# A helical minibinder against a DUF1963 protein

The surface this binder covers belongs to a DUF1963 domain-containing protein from Bacteroidota. It combines acidic side chains, a cluster of aromatic rings and several loops. The 78-residue minibinder meets it mainly with its first and third helices. Every structure and outcome here is computed, and nothing comes from a binding measurement.

Target sequence: MNWNIFGDKNLNEKVKKQLKKLNWEVDFNVVLRLLKPTISIKTKIAKEKIKIGKSKFGGLPDLPKETEWPNLNGFPFAFIGQINLEEIKFDIENKLPKKGILYFFFSTNQTDYQFEPFNKIHKVLYFNENFDNLKTQDYPINYNDLAKFKECIIKFSEHYSLPSYQNYQIVENGFSDEDENLLFEANELICEITGANQDVGHQILGNANAVQGDVSYWWANQNYNLENEIDEKKKTEIQKNEKEIILLLQIDVLDENPEFSKFGASGGIYFGIKKQDLENGNFENTKFVIQNS

Starting binder: SEARRRKLLAAQKRNADMLERMAAELPPSKTKDLARENGAKIRALIAEVERSGKLSVVRANRKEARGLFRDFWRSFRR

The predicted pose of the binder on its target:
């Protein structure tokens, strides 16, 4: 297999050239420093069963034998998808493990959202052993029928992203009001160049496209749903800790192919991970945010 | 188009919802007052869009609605 990253260099330079043409008031080197390589994901409805261990959104997970389907309080989590990391054929700053499968699950149980912290109502699994041990599961008893998403082939592509105007990096780096409006134009321009979705979109790594306040802040406060008050000491700690957390997976809830909105939401789902945990291949302490309208 | 209008309006509604929640949860402060005031202003812009039903109205209000949310968010983060 020939691994060719030649287009990556041309794509990067094309993106930077086009962004420079916008009328930034902030020093353009600041914009460049915030530009992150990103893996965009496009879906297509599967016309035939996807082979065991291959990447997919929707359908049923191919879990190691004897693996319990993630659940809380007797209610199974909804399966979003599995990502076979070997299928990503381009370098993205050596941040992801090169091998293995990541599995993404979240709660659709309203009681969990009322009484549990967000870090207990999602699950990310990582498996990097003998793939002969994988078995396609059946839906557990009590599975939410509205979370039986359609099985989709997924395709990974090179993309780039700038932070949304709500992100601490924008707030802290002297962006003017006009610069913040340019961020919307800039991200749309990048999508035109790379072919990524222009709305929320699905992505791995990069900068989150937040729709309801900055996801970094909420990743750093997984008890947000349980708190009635916000004190200044906790806010300061959250703002320190948010800088250690990066986007792992962003899901566009409005993607009609898997029908993700069927369970009654719109907007985005955002899995975060501490940078150190990702470097260590530790997916036990991921963060979870869901932003709905 | 109707679809574009609905998407832009939904973004304004999400911002208003956030500000109203923050107005309820924050301790007495300028930031709490700003959440309340700017949330109310965004709701007024939403009502104007709903009365008109026109994409042009939501486009005209978009910068103002984002600015109102941004002013709160900057205050909150300080």
């Amino acid at each position: 297999m020939n691994w060719n990253i030649f287009g990556d260099k041309n794509l990067n330079e094309k993106v930077k050239k086009q962004l420079k043409k916008l009328n930034w008031e902030v020093d353009f080197n600041v914009v460049l420093r915030l530009l992150k390589p990103t893996i965009s994901i496009k879906t297509k409805i599967a016309k035939e069963k996807i082979k065991i261990g291959k990447s997919k959104f929707g359908g049923l997970p191919d879990l190691p034998k004897e693996t319990e389907w993630p659940n809380l309080n007797g209610f199974p989590f909804a399966f979003i998808g599995q990502i076979n990391l070997e299928e990503i054929k381009f370098d993205i700053e050596n941040k992801l493990p090169k091998k293995g499968i990541l599995y993404f699950f979240f709660s659709t149980n309203q009681t969990d959202y009322q009484f549990e912290p967000f870090n207990k109502i999602h699950k990310v699994l990582y498996f990097n052993e003998n793939f002969d041990n994988l078995k396609t599961q059946d839906y557990p008893i009590n599975y939410n029928d509205l979370a039986k998403f359609k099985e989709c082939i997924i395709k990974f592509s090179e993309h780039y992203s700038l932070p949304s105007y709500q992100n601490y990096q924008i707030v802290e780096n002297g962006f003017s009001d006009e610069d913040e409006n340019l961020l919307f134009e800039a991200n749309e321009l990048i999508c035109e160049i790379t072919g990524a979705n222009q709305d929320v979109g699905h992505q791995i790594l990069g900068n989150a496209n937040a729709v309801q306040g900055d996801v970094s802040y909420w990743w750093a406060n997984q008890n947000y749903n349980l708190e009635n008050e916000i004190d200044e000491k906790k806010k300061t700690e959250i703002q320190k800790n948010e800088k250690e957390i990066i986007l792992l997976l962003q899901i566009d809830v409005l993607d009609e192919n898997p029908e993700f909105s069927k369970f009654g939401a719109s907007g985005g789902i955002y899995f975060g991970i501490k940078k150190q945990d990702l470097e260590n291949g530790n997916f036990e302490n991921t963060k979870f945010v869901i932003q709905n309208s | 188009s109707e679809a574009r209008r609905r998407k832009l309006l939904a973004a304004q509604k999400r911002n208003a919802d956030m500000l109203e929640r923050m107005a309820a949860e924050l301790p007495p402060s300028k930031t709490k007052d700003l959440a309340r005031e700017n949330g109310a202003k965004i709701r007024a812009l939403i009502a104007e869009v709903e009365r008109s039903g026109k994409l042009s109205v939501v486009r005209a209000n978009r910068k103002e609605a984002r600015g109102l949310f941004r002013d709160f968010w900057r205050s909150f983060r300080r």

Each round makes one substitution in the working design, meaning the best design so far, and is judged against it.

## Helix 3 and the tail

Round 1: what does R78S do at the binder's C-terminus?

Prediction: the variant is expected to be a weaker binder, so R78 stays. Its backbone hydrogen-bonds to target K235. Serine has the same backbone and the variant cannot be placed reliably, so the contacts leave the loss unexplained.

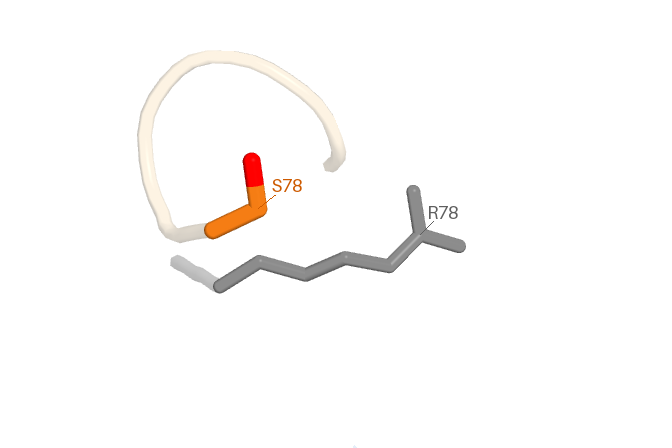
R78S, with the old side chain gray and the new one orange; target residues, blue in other close-ups, are too distant to appear. Here and below, any dashes link polar atoms that lie close in one sampled model; the discussion ignores those that don't recur across predictions.

Round 2: how does F76Q fare near the end of helix 3?

Prediction: deleterious. Binder F76 rests against target Y217, I230 and K235. The variant's position is uncertain, but a polar amide is probably a poor replacement for a ring among these side chains.

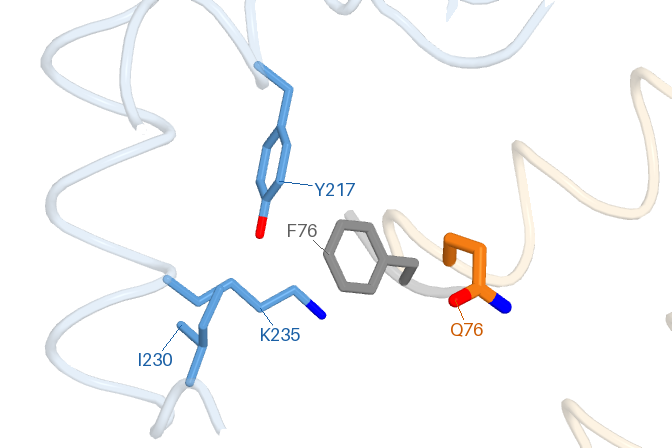
F76Q beside target Y217, I230 and K235.

Round 3: what about K63T, earlier in that helix?

Prediction: a weaker binder is expected. Binder K63 lies against target N181, while the threonine variant has no dependable placement. A short, branched side chain may lack the reach, and it generally suits helices less well.

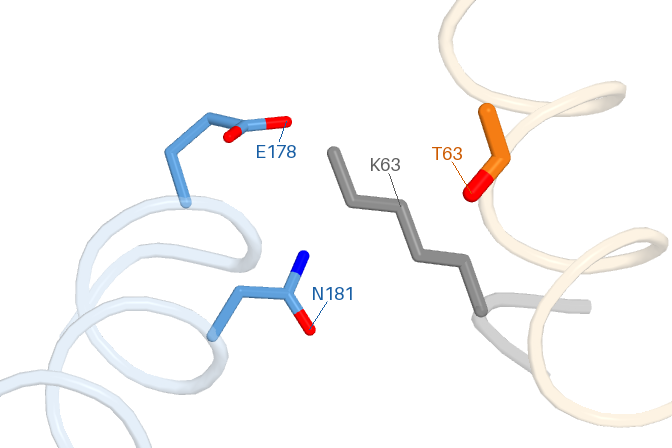
K63T, with the variant laid onto the earlier design's pose, near target E178 and N181.

## Along helix 1

Round 4: does E25G matter?

Prediction: it is neutral, and E25 is kept. Binder E25 only grazes target Y224 and residues E227 to I230, and glycine still brushes part of that stretch. Binder R77 gains a salt bridge to target D214, without net benefit.

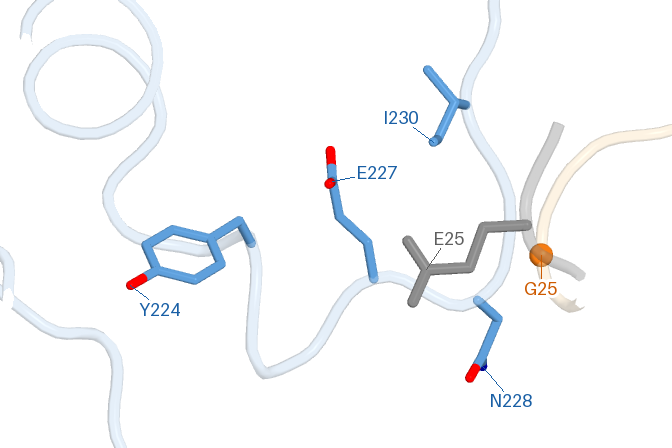
E25G near target Y224, E227, N228 and I230.

Round 5: what happens when A11E adds a negative charge?

Prediction: this is expected to be a much stronger binder, and it becomes the working design. Neither alanine nor glutamate holds a steady target contact, so direct contacts do not explain the gain. Elsewhere, binder R14 and F69 gain contacts with target Q212, and binder R77 with target Y217, while some packing against target Y165, E180 and I230 is lost. The binder may be settling differently.

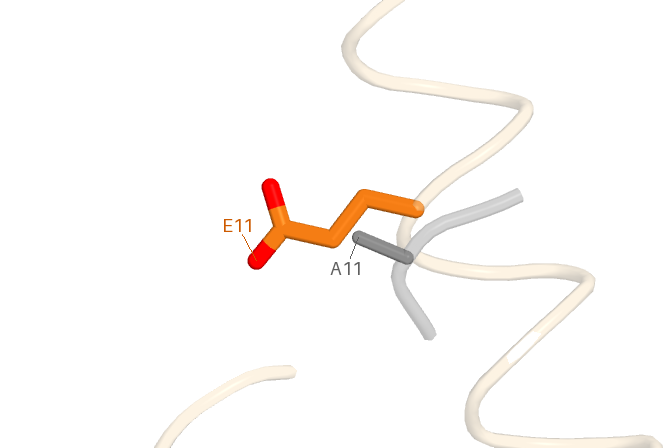
A11E, with no target residue close enough to draw.

Round 6: how is a charge reversal, K7D, received?

Prediction: strongly deleterious. Binder K7 hydrogen-bonds to the backbone of target D199, whereas aspartate just skims target L254. Aspartate cannot donate that bond, and its charge is probably unwelcome beside an acidic loop.

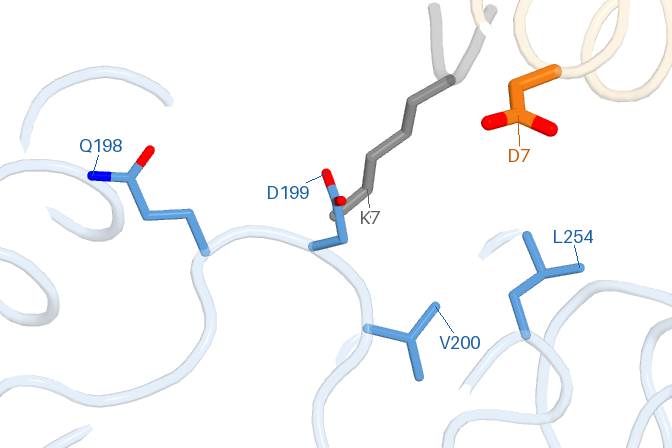
K7D with target Q198, D199, V200 and L254.

## The aromatic cluster and its acidic neighbors

Round 7: what does a larger ring, F76W, bring?

Prediction: the variant should be a far weaker binder. In the working design, F76 nestles against target Y217, W218 and Y224. Tryptophan keeps only Y217, although it adds a hydrogen bond there. The site seems to fit the smaller ring better.

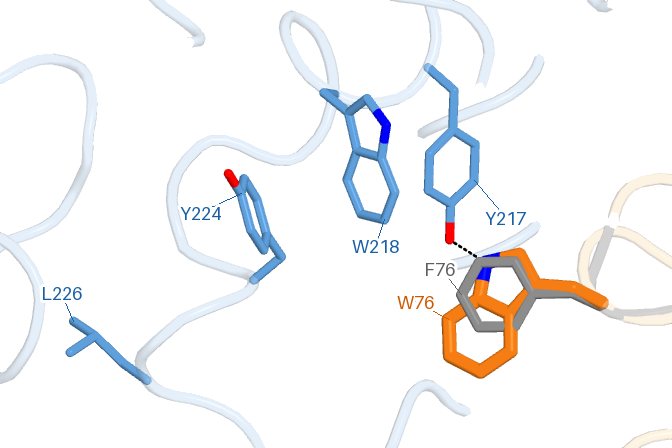
F76W among target Y217, W218, Y224 and L226.

Round 8: and R74I, two residues away?

Prediction: the substitution is highly deleterious. Binder R74 forms a salt bridge with target E180. No reliable complex emerges for isoleucine, which cannot pair with a carboxylate, so the lost charge is a plausible cause.

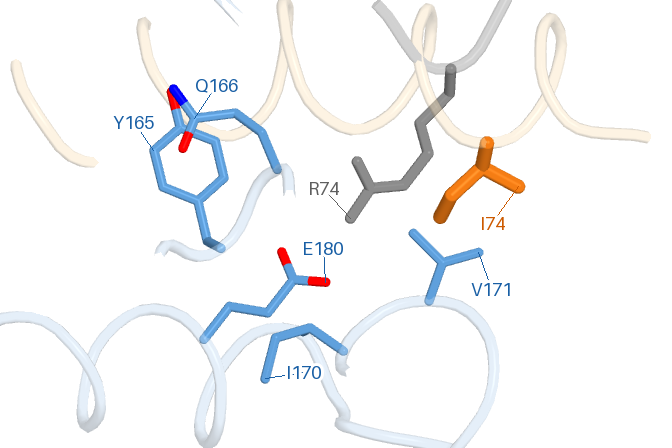
R74I with target Y165, Q166, I170, V171 and E180.

## The central loops and nearby rings

Round 9: what follows from N15M in helix 1?

Prediction: beneficial, so M15 joins E11 in the working design. Asparagine lightly touches target V211, and methionine is just as loosely associated with target Y165. Binder D17 gains a hydrogen bond to target S293, so the benefit may be indirect.

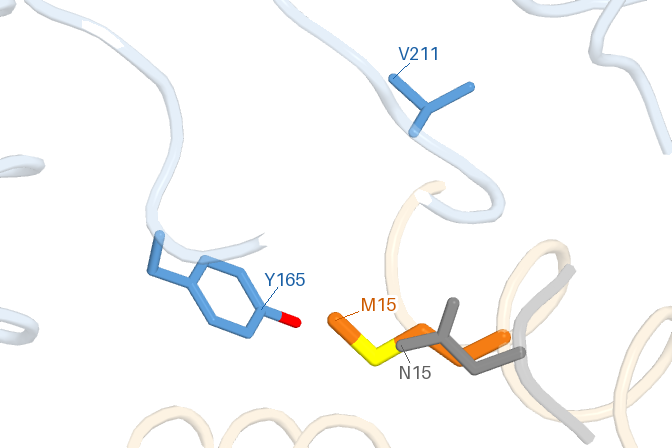
N15M near target Y165 and V211.

Round 10: how does a positive charge, F76K, suit the aromatic cluster?

Prediction: a much weaker binder is expected. Binder F76 now sits against target Y217 and Y224, and the lysine variant cannot be positioned with confidence. Together with glutamine and tryptophan, this suggests that both nonpolar character and shape matter here.

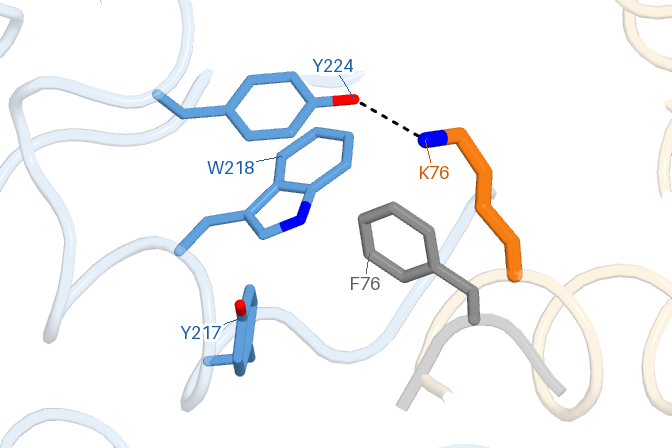
F76K beside target Y217, W218 and Y224.

Round 11: what is the effect of D17W on helix 1?

Prediction: it is severely deleterious. Binder D17 hydrogen-bonds to target S293, while tryptophan leans on target Q212 instead. Binder R21 and R70 gain packing, but R77 loses target Y217 and R78 loses target K235. The bulky ring may shift the binder enough to disturb its tail.

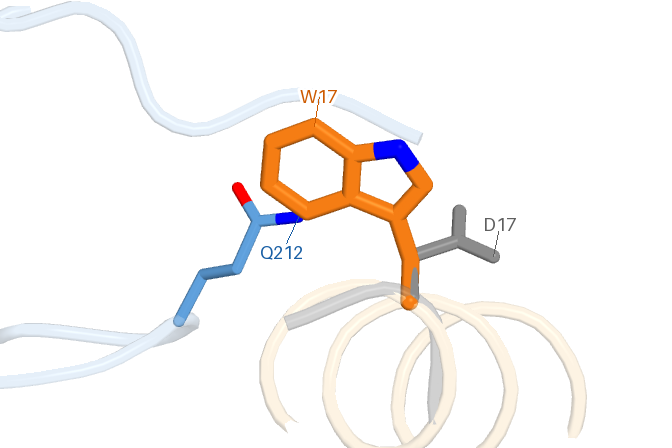
D17W near target Q212, with the old binder laid onto the new pose.

Round 12: does M22Y change anything?

Prediction: neutral, so M22 remains. Methionine presses against target W218, which tyrosine hardly touches. A new salt bridge from binder K7 to target D252 may offset the looser packing.

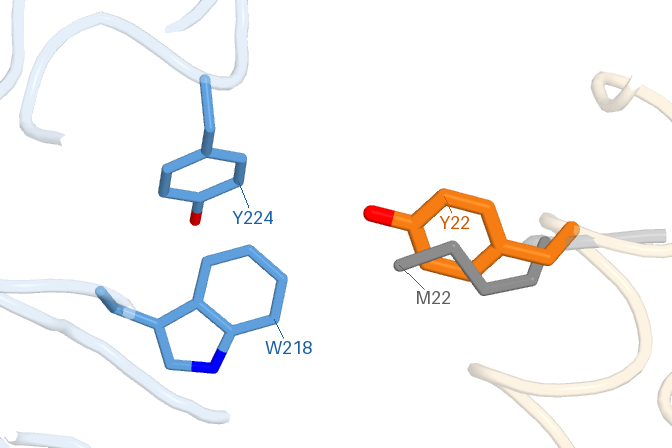
M22Y with target W218 and Y224.

## The acidic edge and the loops beside it

Round 13: how does the longer acid in K7E compare with lysine?

Prediction: the variant is expected to be a far weaker binder. Here binder K7 hydrogen-bonds to the backbone of target Q198 and lies along target D199. The glutamate complex is too uncertain to read, but similar results for both acids point to charge more than length.

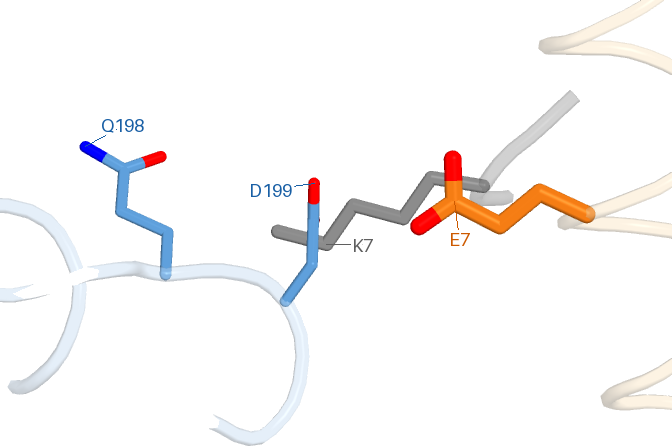
K7E beside target Q198 and D199.

Round 14: what comes of trading charge for a nonpolar side chain with R14L?

Prediction: the substitution is beneficial and is carried forward. Like arginine, leucine contacts target V211, Q212, N292 and S293 and keeps the backbone hydrogen bond to Q212, while exchanging target G267 for S266. This site apparently needs packing more than charge. Binder R4 also gains contact with target D199, and binder K7 a salt bridge to target D252.

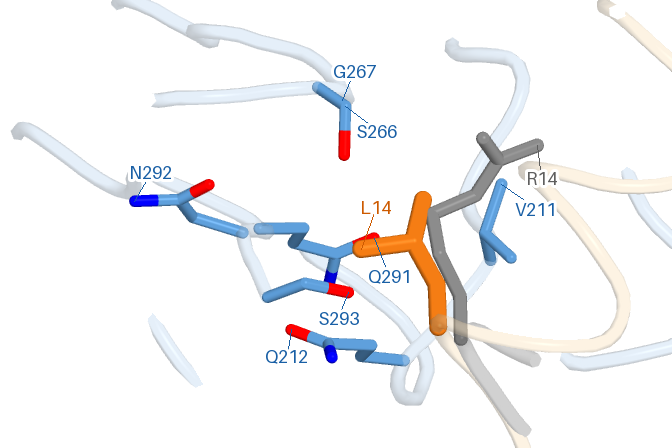
R14L among target V211, Q212, S266, G267, N292 and S293.

Round 15: where does R62S in helix 3 lead?

Prediction: to a much weaker binder, so R62 stays. Its salt bridge to target E188 disappears, and serine makes no lasting contact. Binder F76 and R77 gain contacts with target K235 and Q239 respectively, though R77 leaves target Y217. Those gains apparently cannot replace the charge pair.

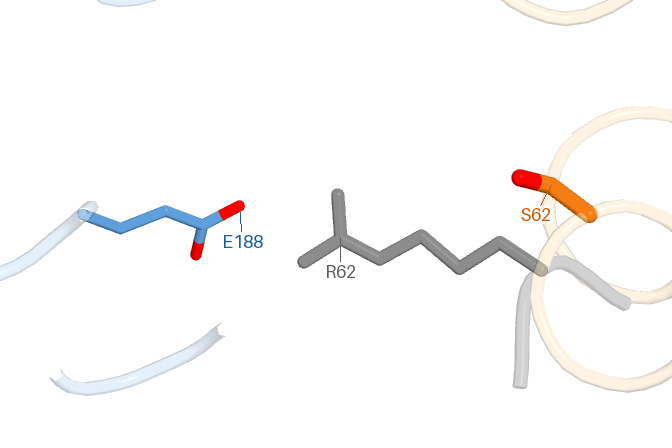
R62S opposite target E188.

## The whole interface

The best design is A11E+R14L+N15M. It is expected to be a much stronger binder than the start, and its interface is modelled with confidence.

Final binder: SEARRRKLLAEQKLMADMLERMAAELPPSKTKDLARENGAKIRALIAEVERSGKLSVVRANRKEARGLFRDFWRSFRR

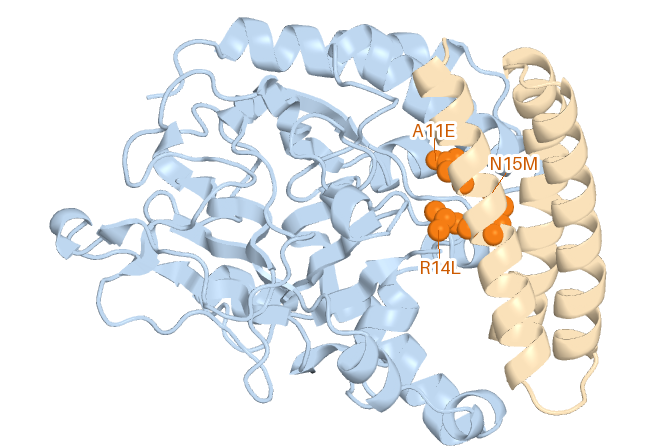
The final complex, with the target pale blue, the binder pale orange and the A11E+R14L+N15M side chains as orange spheres.

The predictions favor positive side chains facing the target's acids: binder K7 by D199 and D252, R62 by E188, and R74 by E180. They also prefer lysine to threonine at binder position 63, and arginine to serine at 78.

For packing, they favor phenylalanine at binder position 76, against target Y217, W218 and Y224, and leucine at 14, against target V211 and Q212. Binder F69 and W73 also pack around target Q166 and G213, though neither is varied. Glutamate at 11 and methionine at 15 are favored for less clear reasons, while positions 22 and 25 tolerate the substitutions tried.

The predictions argue against acids at binder position 7, removing the salt bridges at 62 or 74, tryptophan in place of the hydrogen-bonding D17, and a polar, charged or larger side chain at 76.